# Fitting a nanobody to a DUF951 protein, side chain by side chain

A glycine sits in a loop of our target, between a leucine and a cysteine. With no side chain to cover it, its backbone is open to an approaching partner. The surrounding site mixes acidic residues, lysines and hydrophobic patches.

The target was a DUF951 domain-containing protein from Bacillota, or possibly one domain of it: MKKYKVDDIVSLKKGHPCGENLWQIQRMGADIKLKCLGCDKNIWMKRLDFDKKIRKIKDKDGKMVAIVNYNPEEE

The starting binder was a nanobody of 125 residues: EVQLVESGGGLVQPGGSLRLSCAASGFTISTYIIAWFRQAPGKEREGVSGILVVVGRTYYADSVKGRFTISSDNAKNTVYLQMNSLRPEDTAVYYCARIIIKDGRPLSVGGAIYWGKGTLVTVSS

Here is the predicted structure of the unmutated complex.
Amino acid sequence: MKKYKVDDIVSLKKGHPCGENLWQIQRMGADIKLKCLGCDKNIWMKRLDFDKKIRKIKDKDGKMVAIVNYNPEEE
Amino acid sequence: EVQLVESGGGLVQPGGSLRLSCAASGFTISTYIIAWFRQAPGKEREGVSGILVVVGRTYYADSVKGRFTISSDNAKNTVYLQMNSLRPEDTAVYYCARIIIKDGRPLSVGGAIYWGKGTLVTVSS
């Protein structure tokens, strides 16, 4: 079961060179389109690479929680 | 059309307080960084404070830390700057802007994409 969806806010293992590490998922498919919330640049990443690099996700309360502890069914 | 409209400027005595508002239209502020800059007569425009609204992450210039507080109200699409313990050196025209982080600096003038028209704050006895 997927833990994330379009519009979710996530953080990755490494931040963007602009200094920010918050991303909004723009599109999902074989590739994931992500927008950096620091500089508005978009990047594409293979889904498998994204799954290895995702670390935190914003929950319903607005908190960034570890992806391993996140349960989207409680949203 | 993207617009940013500042309000709340005025004359205040040293040690006083003011609250500035920046009302945004033409876009939703939630996933953007909205920031305040100021420009005193004869000085370069400088960053004051910013907020990445969706997560409430805030940025402050060292000169205002502990005295100024930035906040947002998503329902009103508005960002606020609460200015306390005002000093004569805080006298400036204050501008609201939508910014990006440029060269790792979240409050650089070069990162501003859209500007408001400004509101004058005068701190004088």
């Amino acid at each position: 079961m997927k833990k994330y969806k379009v519009d979710d806010i996530v953080s990755l293992k490494k931040g963007h060179p602009c200094g920010e590490n918050l991303w909004q998922i723009q599109r999902m498919g074989a590739d994931i389109k992500l927008k950096c919330l620091g500089c508005d640049k978009n990047i594409w990443m293979k889904r498998l690479d994204f799954d290895k690099k995702i670390r935190k996700i914003k929950d319903k309360d607005g908190k960034m929680v570890a992806i391993v502890n996140y349960n989207p069914e409680e949203e | 059309e993207v617009q940013l409209v500042e309000s709340g400027g005025g004359l205040v005595q040293p040690g006083g307080s003011l609250r500035l508002s920046c009302a945004a239209s033409g876009f939703t502020i939630s996933t953007y960084i909205i920031a305040w800059f100021r420009q005193a007569p004869g000085k370069e425009r400088e960053g004051v404070s910013g907020i990445l609204v969706v997560v409430g992450r805030t940025y402050y210039a060292d000169s205002v830390k502990g005295r100024f507080t930035i906040s947002s109200d998503n329902a009103k699409n508005t960002v606020y700057l609460q200015m306390n313990s005002l000093r004569p050196e805080d006298t400036a025209v204050y501008y609201c802007a939508r910014i990006i982080i440029k060269d790792g600096r979240p409050l650089s003038v070069g990162g501003a994409i859209y500007w408001g028209k400004g509101t004058l704050v005068t701190v004088s006895s």

All structures and outcomes here were computed from predicted interfaces, not measured. Residues are numbered sequentially along each chain, without an antibody numbering scheme.

In the starting model, all three of the nanobody's binding loops met the target. In CDR1, Ile33 lay against that glycine, target Gly38. In CDR2, Leu52, Val54 and Val55 rested on target Leu37, Lys58 and Leu22 respectively, while Arg57 formed a salt bridge and Tyr59 a hydrogen bond with target Glu20. In CDR3, Ile100 covered target Cys39 and Asp40, and Ile101 met target Cys18 and Gly38, sharing a backbone hydrogen bond with the glycine.

A script chose the changes. Each mutant was built from the best design so far, the current lead, and compared with it.

## Mutant 1: R57I

Applied to the starting design, R57I was predicted to strongly disfavor binding. Binder Arg57 had paired its positive charge with target Glu20. Isoleucine is shorter, uncharged and has nothing to offer a carboxylate, and the model could no longer place the nanobody reliably. The lost salt bridge was the likely cause, and the starting design remained the lead.

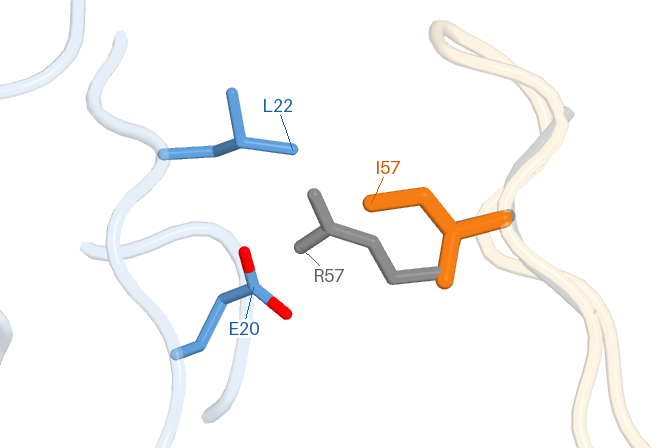
R57I laid onto the earlier pose near target Glu20 and Leu22, with the old side chain in gray, the new one in orange and target residues in blue. Here and below, any dashes link polar atoms that lie close in one sampled model; the description keeps to bonds found in a majority of the models.

## Mutant 2: I100V + L101 position swap
 
## Mutant 2: I100V + I101L

Our model suggested that I100V + I101L enhanced recognition of the target. In CDR3, the smaller Val100 still covered target Cys39 and Asp40. Binder Leu101 kept the packing and backbone hydrogen bond with target Gly38, though it lost touch with target Cys18. Farther away, binder Thr31 gained a hydrogen bond to target Lys35.

Both changes altered shape while staying hydrophobic, which may have let the nanobody settle a little differently. Neither could be credited alone, and both were carried forward in the new lead.

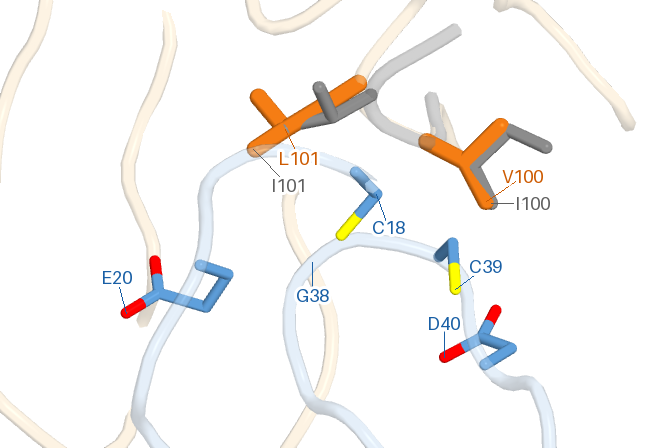
I100V and I101L beside target Cys18, Glu20, Gly38, Cys39 and Asp40.

## Mutant 3: R57N + V100R

With R57N + V100R introduced, predicted affinity fell sharply, and no dependable binding arrangement emerged. Asparagine at binder position 57 lacked the charge and reach for the salt bridge to target Glu20. Arginine at binder position 100 might have seemed a good partner for target Asp40, but it also replaced a compact packing residue with a long one. Whatever its own effect, it did not rescue the mutant.

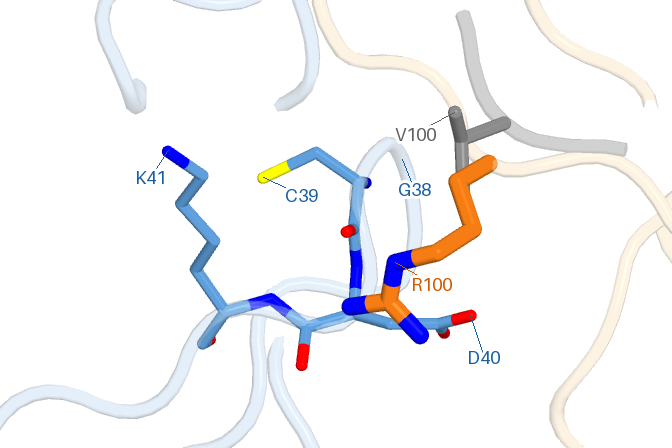
V100R laid onto the earlier pose near target Gly38, Cys39, Asp40 and Lys41.

## Mutant 4: R98P

Owing to R98P, the modelled complex weakened greatly and lost its defined pose. Binder Arg98, at the base of CDR3, had only grazed target Asp40, so direct contact explained little. Proline restricts the backbone and removes an amide hydrogen, and it may have distorted the loop that presented binder Val100 and Leu101.

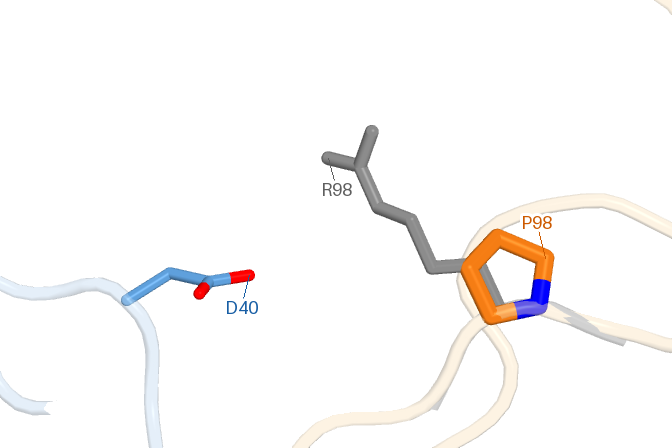
R98P laid onto the earlier pose near target Asp40.

## Mutant 5: T31V + I33K + L52I + R98L

Applied to the current lead, T31V + I33K + L52I + R98L was predicted to disfavor binding heavily, leaving the docking uncertain. Valine lacked the hydroxyl that let binder Thr31 hydrogen-bond to target Lys35, and L52I reshaped the side chain resting on target Leu37. Binder Ile33 and Arg98 had made only glancing contacts. The damage could not be assigned to any one change.

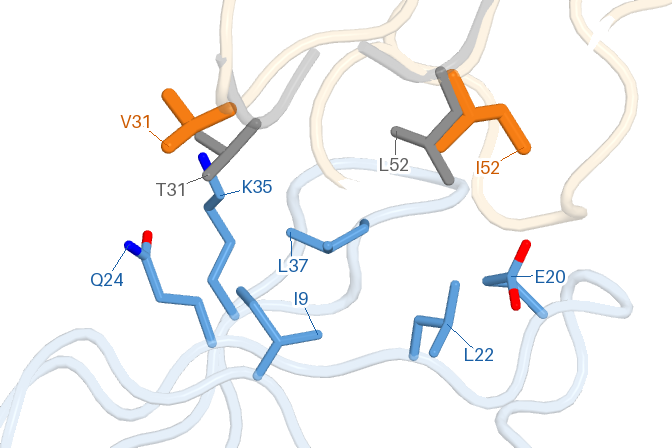
T31V and L52I laid onto the earlier pose, with target residues including Gln24, Lys35 and Leu37.

## Mutant 6: T31G + Y32F + V54L + L101I

Our model suggested that T31G + Y32F + V54L + L101I severely hindered recognition, and it found no convincing pose. CDR1 lost the hydroxyls of Thr31, which had bonded to target Lys35, and Tyr32, which had leaned on target Asp40. V54L added bulk against target Ile9 and Lys58. Since L101I merely restored a residue that had docked in the starting design, the other changes seemed likelier culprits.

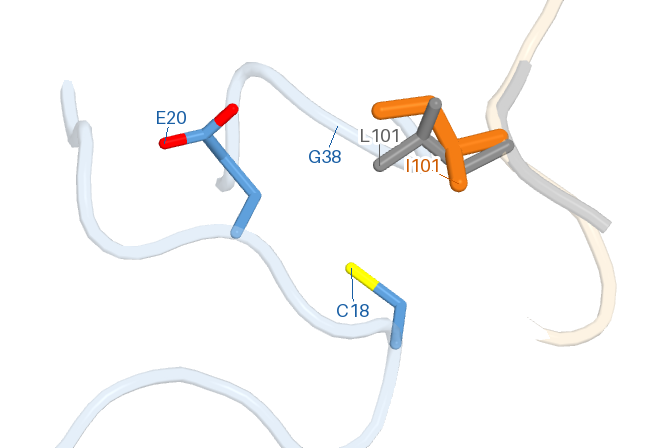
L101I laid onto the earlier pose near target Cys18, Glu20 and Gly38.

## Mutant 7: I33R

With I33R introduced, the predicted affinity of the binder rose. In the current lead, Ile33 had only brushed target Leu37 and Gly38. Arginine formed a salt bridge with target Glu20, hydrogen-bonded to the backbone of target Leu37 and lay against the glycine. Elsewhere, binder Thr31 gained packing with target Gln24 and a backbone hydrogen bond to target Lys35, while binder Leu101 reached target Cys18.

Arginine probably suited this spot because its long stem could pack while its charged tip reached polar partners that isoleucine could not use. This mutant became the lead.

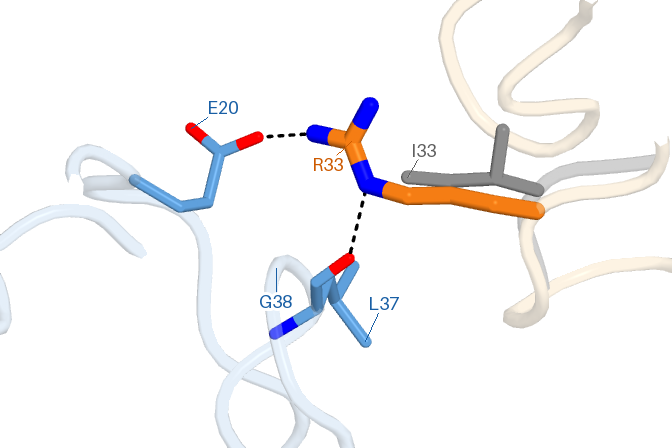
I33R beside target Glu20, Leu37 and Gly38.

## Mutant 8: L101M

Owing to L101M, the complex was predicted to weaken. Binder Met101 preserved the packing and backbone hydrogen bond with target Gly38, but traded leucine's contacts with target Cys18 and Glu20 for target Gly19. Binder Thr31 also lost its backbone bond to target Lys35. Hydrophobic character alone was apparently not enough, as branched leucine seemed to fit better than flexible methionine.

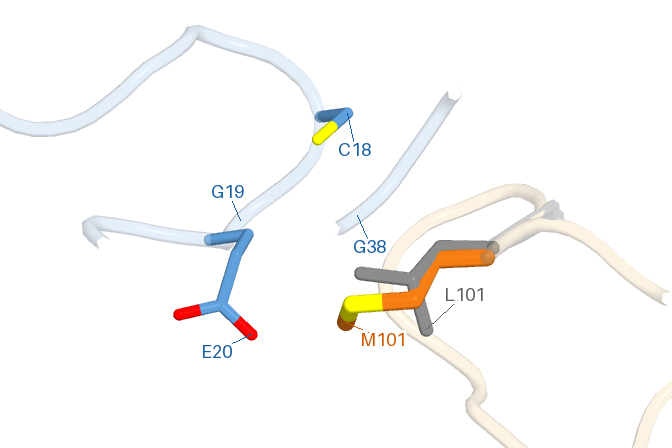
L101M beside target Cys18, Gly19, Glu20 and Gly38.

## Mutant 9: R57K + V109P

Applied to the current lead, R57K + V109P disfavored binding in the model. Lysine kept the positive charge at binder position 57, yet the salt bridge with target Glu20 faded to a faint contact. That suggested arginine's reach and broad tip mattered as well as its charge. Binder position 109 had no lasting target contact before or after, although proline could have affected CDR3 indirectly.

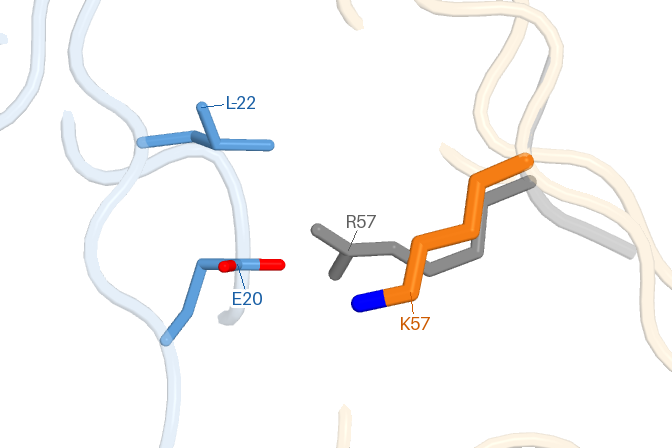
R57K beside target Glu20 and Leu22.

## Mutant 10: R33F + V100P

Our model suggested that R33F + V100P greatly hindered recognition, with no trustworthy placement of the binder. Phenylalanine could not reproduce binder Arg33's salt bridge to target Glu20 or its hydrogen bond to the backbone of target Leu37. Proline replaced the valine resting on target Cys39 and constrained the backbone next to binder Leu101. Either change could have been responsible.

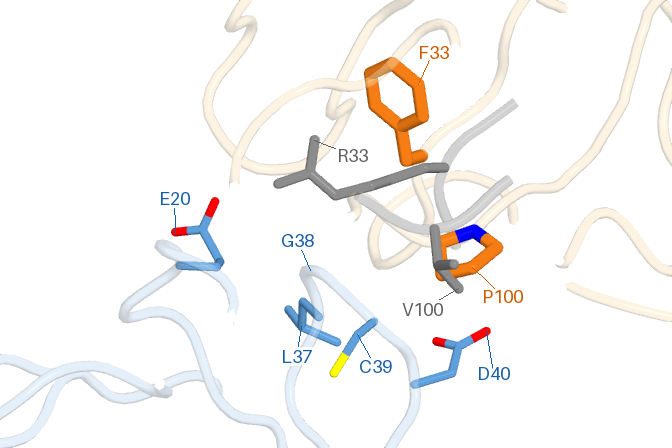
R33F and V100P beside target Glu20, Leu37, Gly38, Cys39 and Asp40.

## Mutant 11: Y32I + L52V + L101E + G104L

With Y32I + L52V + L101E + G104L introduced, computed affinity dropped steeply and the pose became unreliable. L101E put a negative charge where leucine had packed against target Glu20, a plausible source of repulsion. However, Y32I also removed the side chain that had met target Lys35 and Asp40, L52V shortened the one facing target Leu37, and G104L added bulk near target Cys18.

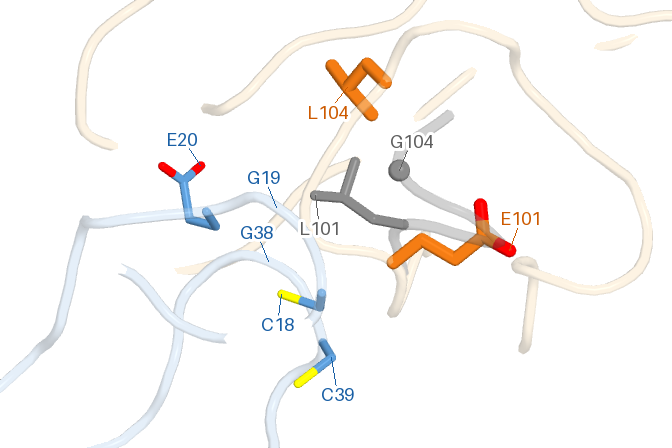
L101E and G104L laid onto the earlier pose near target Cys18, Gly19, Glu20, Gly38 and Cys39.

## Mutant 12: R57G + R98N

Owing to R57G + R98N, the predicted complex became much weaker, with no settled geometry. Glycine removed the binder side chain that had paired with target Glu20, and asparagine removed a positive charge near target Asp40. The result echoed mutant 1, and suggested that binder Arg33 might not be able to stand in for Arg57, though R98N clouded that reading.

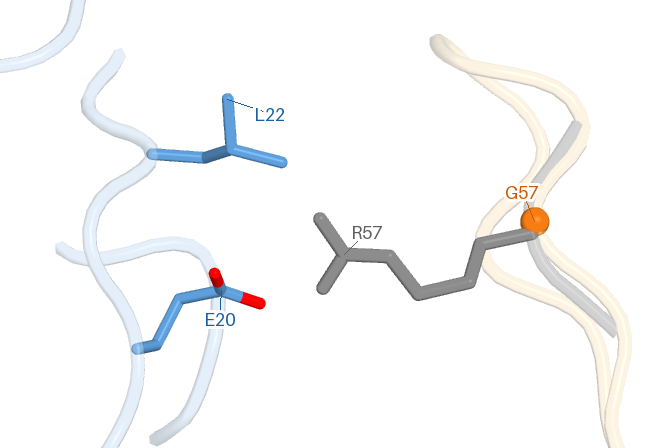
R57G beside target Glu20 and Leu22.

## Mutant 13: Y32W + R57G + L101F + G104M

Applied to the current lead, Y32W + R57G + L101F + G104M was computed to strongly disfavor binding. The nanobody could not be docked with confidence. Losing binder Arg57's bridge to target Glu20 may have been enough, but the larger side chains could also have crowded CDR1 against target Lys35 and Asp40, and CDR3 against target Cys18.

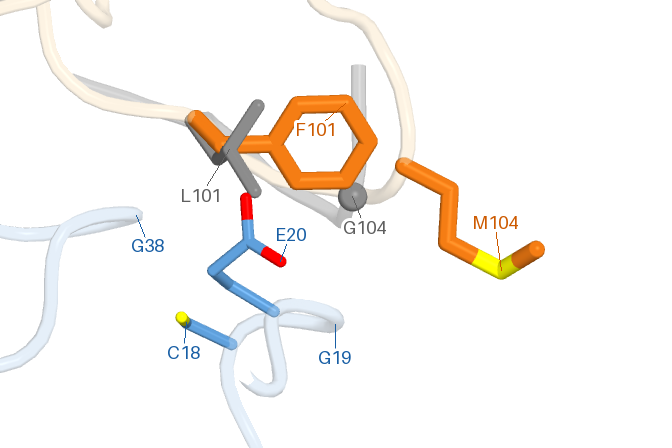
L101F and G104M laid onto the earlier pose near target Cys18, Gly19, Glu20 and Gly38.

## Mutant 14: R98Y + L101A

Our model suggested that R98Y + L101A badly impaired recognition, leaving no clear binding mode. Alanine could in principle keep the backbone bond to target Gly38, but was probably too small to replace leucine's packing on target Cys18 and Glu20. The tyrosine at binder position 98, where arginine had only skimmed target Asp40, may also have disturbed the base of CDR3.

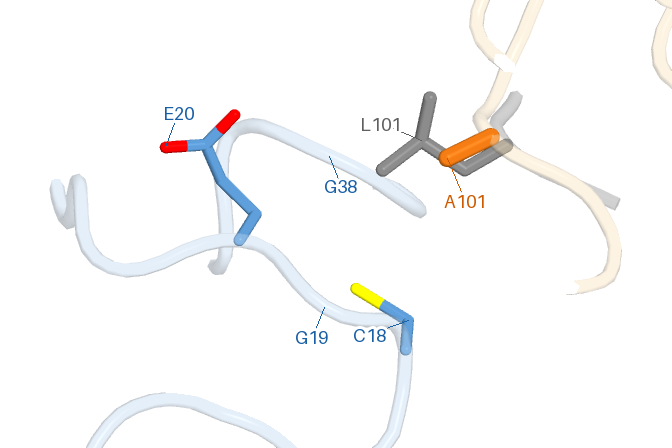
L101A beside target Cys18, Gly19, Glu20 and Gly38.

## Mutant 15: R33A + V54I + R57K + L101N

With R33A + V54I + R57K + L101N introduced, predicted affinity fell a long way, and the nanobody adopted a different pose. Binder positions 33 and 57 no longer engaged target Glu20, and position 54 left target Ile9 and Lys58. Binder Asn101 made a backbone hydrogen bond to target Gln24 in place of Gly38. The original pose had presumably lost too many of its anchors.

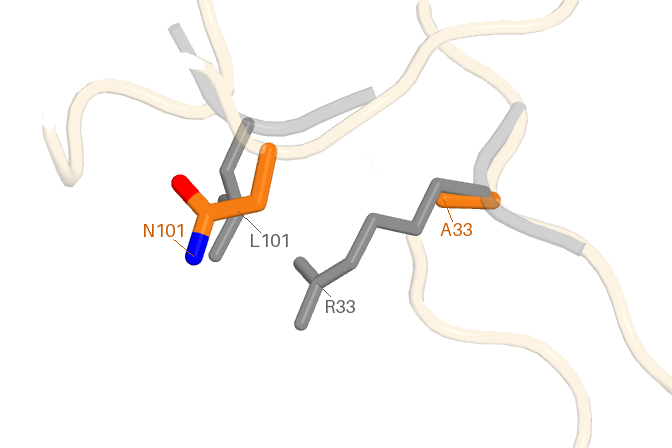
L101N and R33A with the old binder laid onto the new pose, where no target residue was close enough to draw.

## Mutant 16: T31G + R57K

Owing to T31G + R57K, the modelled complex weakened severely. Binder Gly31 kept the backbone bond to target Lys35, but lost threonine's side-chain bond to it and the packing on target Gln24. Binder Lys57 made no stable contact. Binder Arg33, Val54 and Leu101 also lost their packing on target Gly38, Lys58 and Cys18 respectively, as though weakening separate anchors had loosened the whole interface.

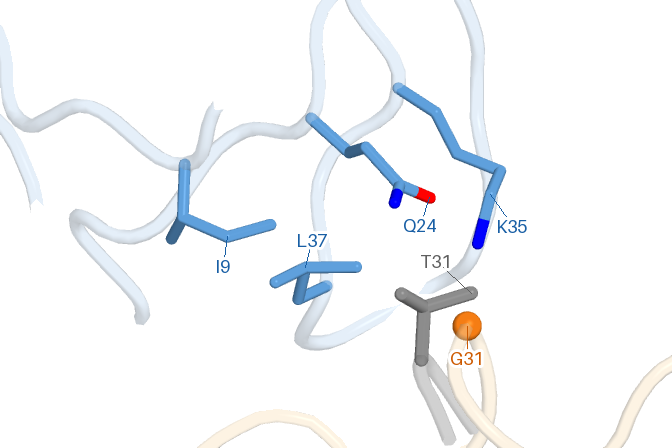
T31G beside target Ile9, Gln24, Lys35 and Leu37.

## Mutant 17: G56N + I99V + G110S + I113T

Applied to the current lead, G56N + I99V + G110S + I113T was predicted to favor binding, and all four changes were kept. The contacts did not explain the gain. Binder position 99 only grazed target Asp40 before and after, and the others had no persistent contact with the target. Replacing glycines may have steadied the loops, but no mutant tested that separately.

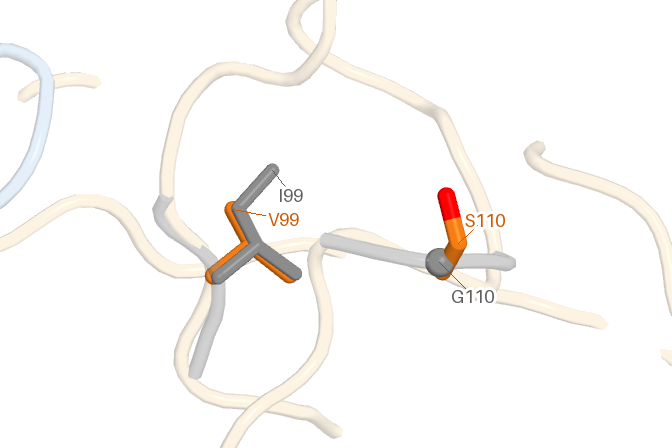
I99V and G110S, with no target residue close enough to draw.

## The final design

Mutant 17 was the best design overall, predicted to bind far better than the start. It carried I33R + G56N + I99V + I100V + I101L + G110S + I113T, and its interface was modelled with confidence.

Final sequence: EVQLVESGGGLVQPGGSLRLSCAASGFTISTYRIAWFRQAPGKEREGVSGILVVVNRTYYADSVKGRFTISSDNAKNTVYLQMNSLRPEDTAVYYCARVVLKDGRPLSVSGATYWGKGTLVTVSS

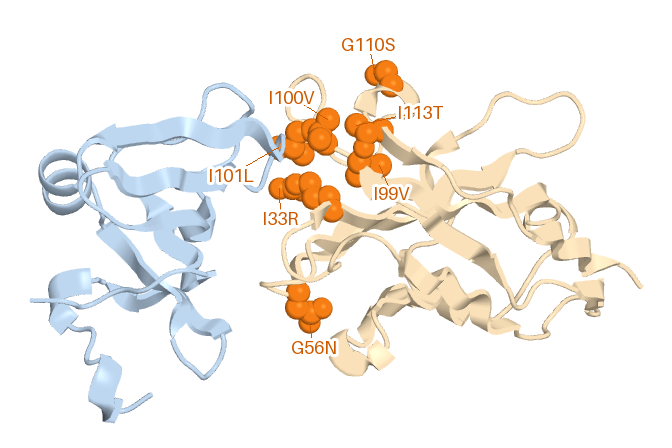
The whole final complex, with the target in pale blue, the binder in pale orange and side chains that differ from the start as orange spheres.

## What this target wants from a binder

The predictions favored arginine at binder positions 33 and 57, both paired with target Glu20, with Arg33 also bonding to the backbone of target Leu37. Every mutant that replaced Arg57 fared worse, even with lysine, although only R57I tested that position alone.

Around target Gly38, the predictions favored modest, branched hydrophobic side chains. Binder Val100 covered target Cys39 and Asp40, while binder Leu101 packed on target Cys18 and Gly38 and bonded to the glycine's backbone. In CDR2, Leu52, Val54 and Val55 supplied similar packing against target Leu37, Ile9, Lys58 and Leu22. In CDR1, the small, polar Thr31 suited target Gln24 and Lys35, with the aromatic Tyr32 resting on target Asp40.

The predictions argued against proline at binder position 98 and methionine at 101. Less directly, since other changes came along, they also argued against removing the hydroxyl at binder position 31, replacing Arg98 with other residues, putting arginine or proline at 100, or making 101 tiny, polar or aromatic.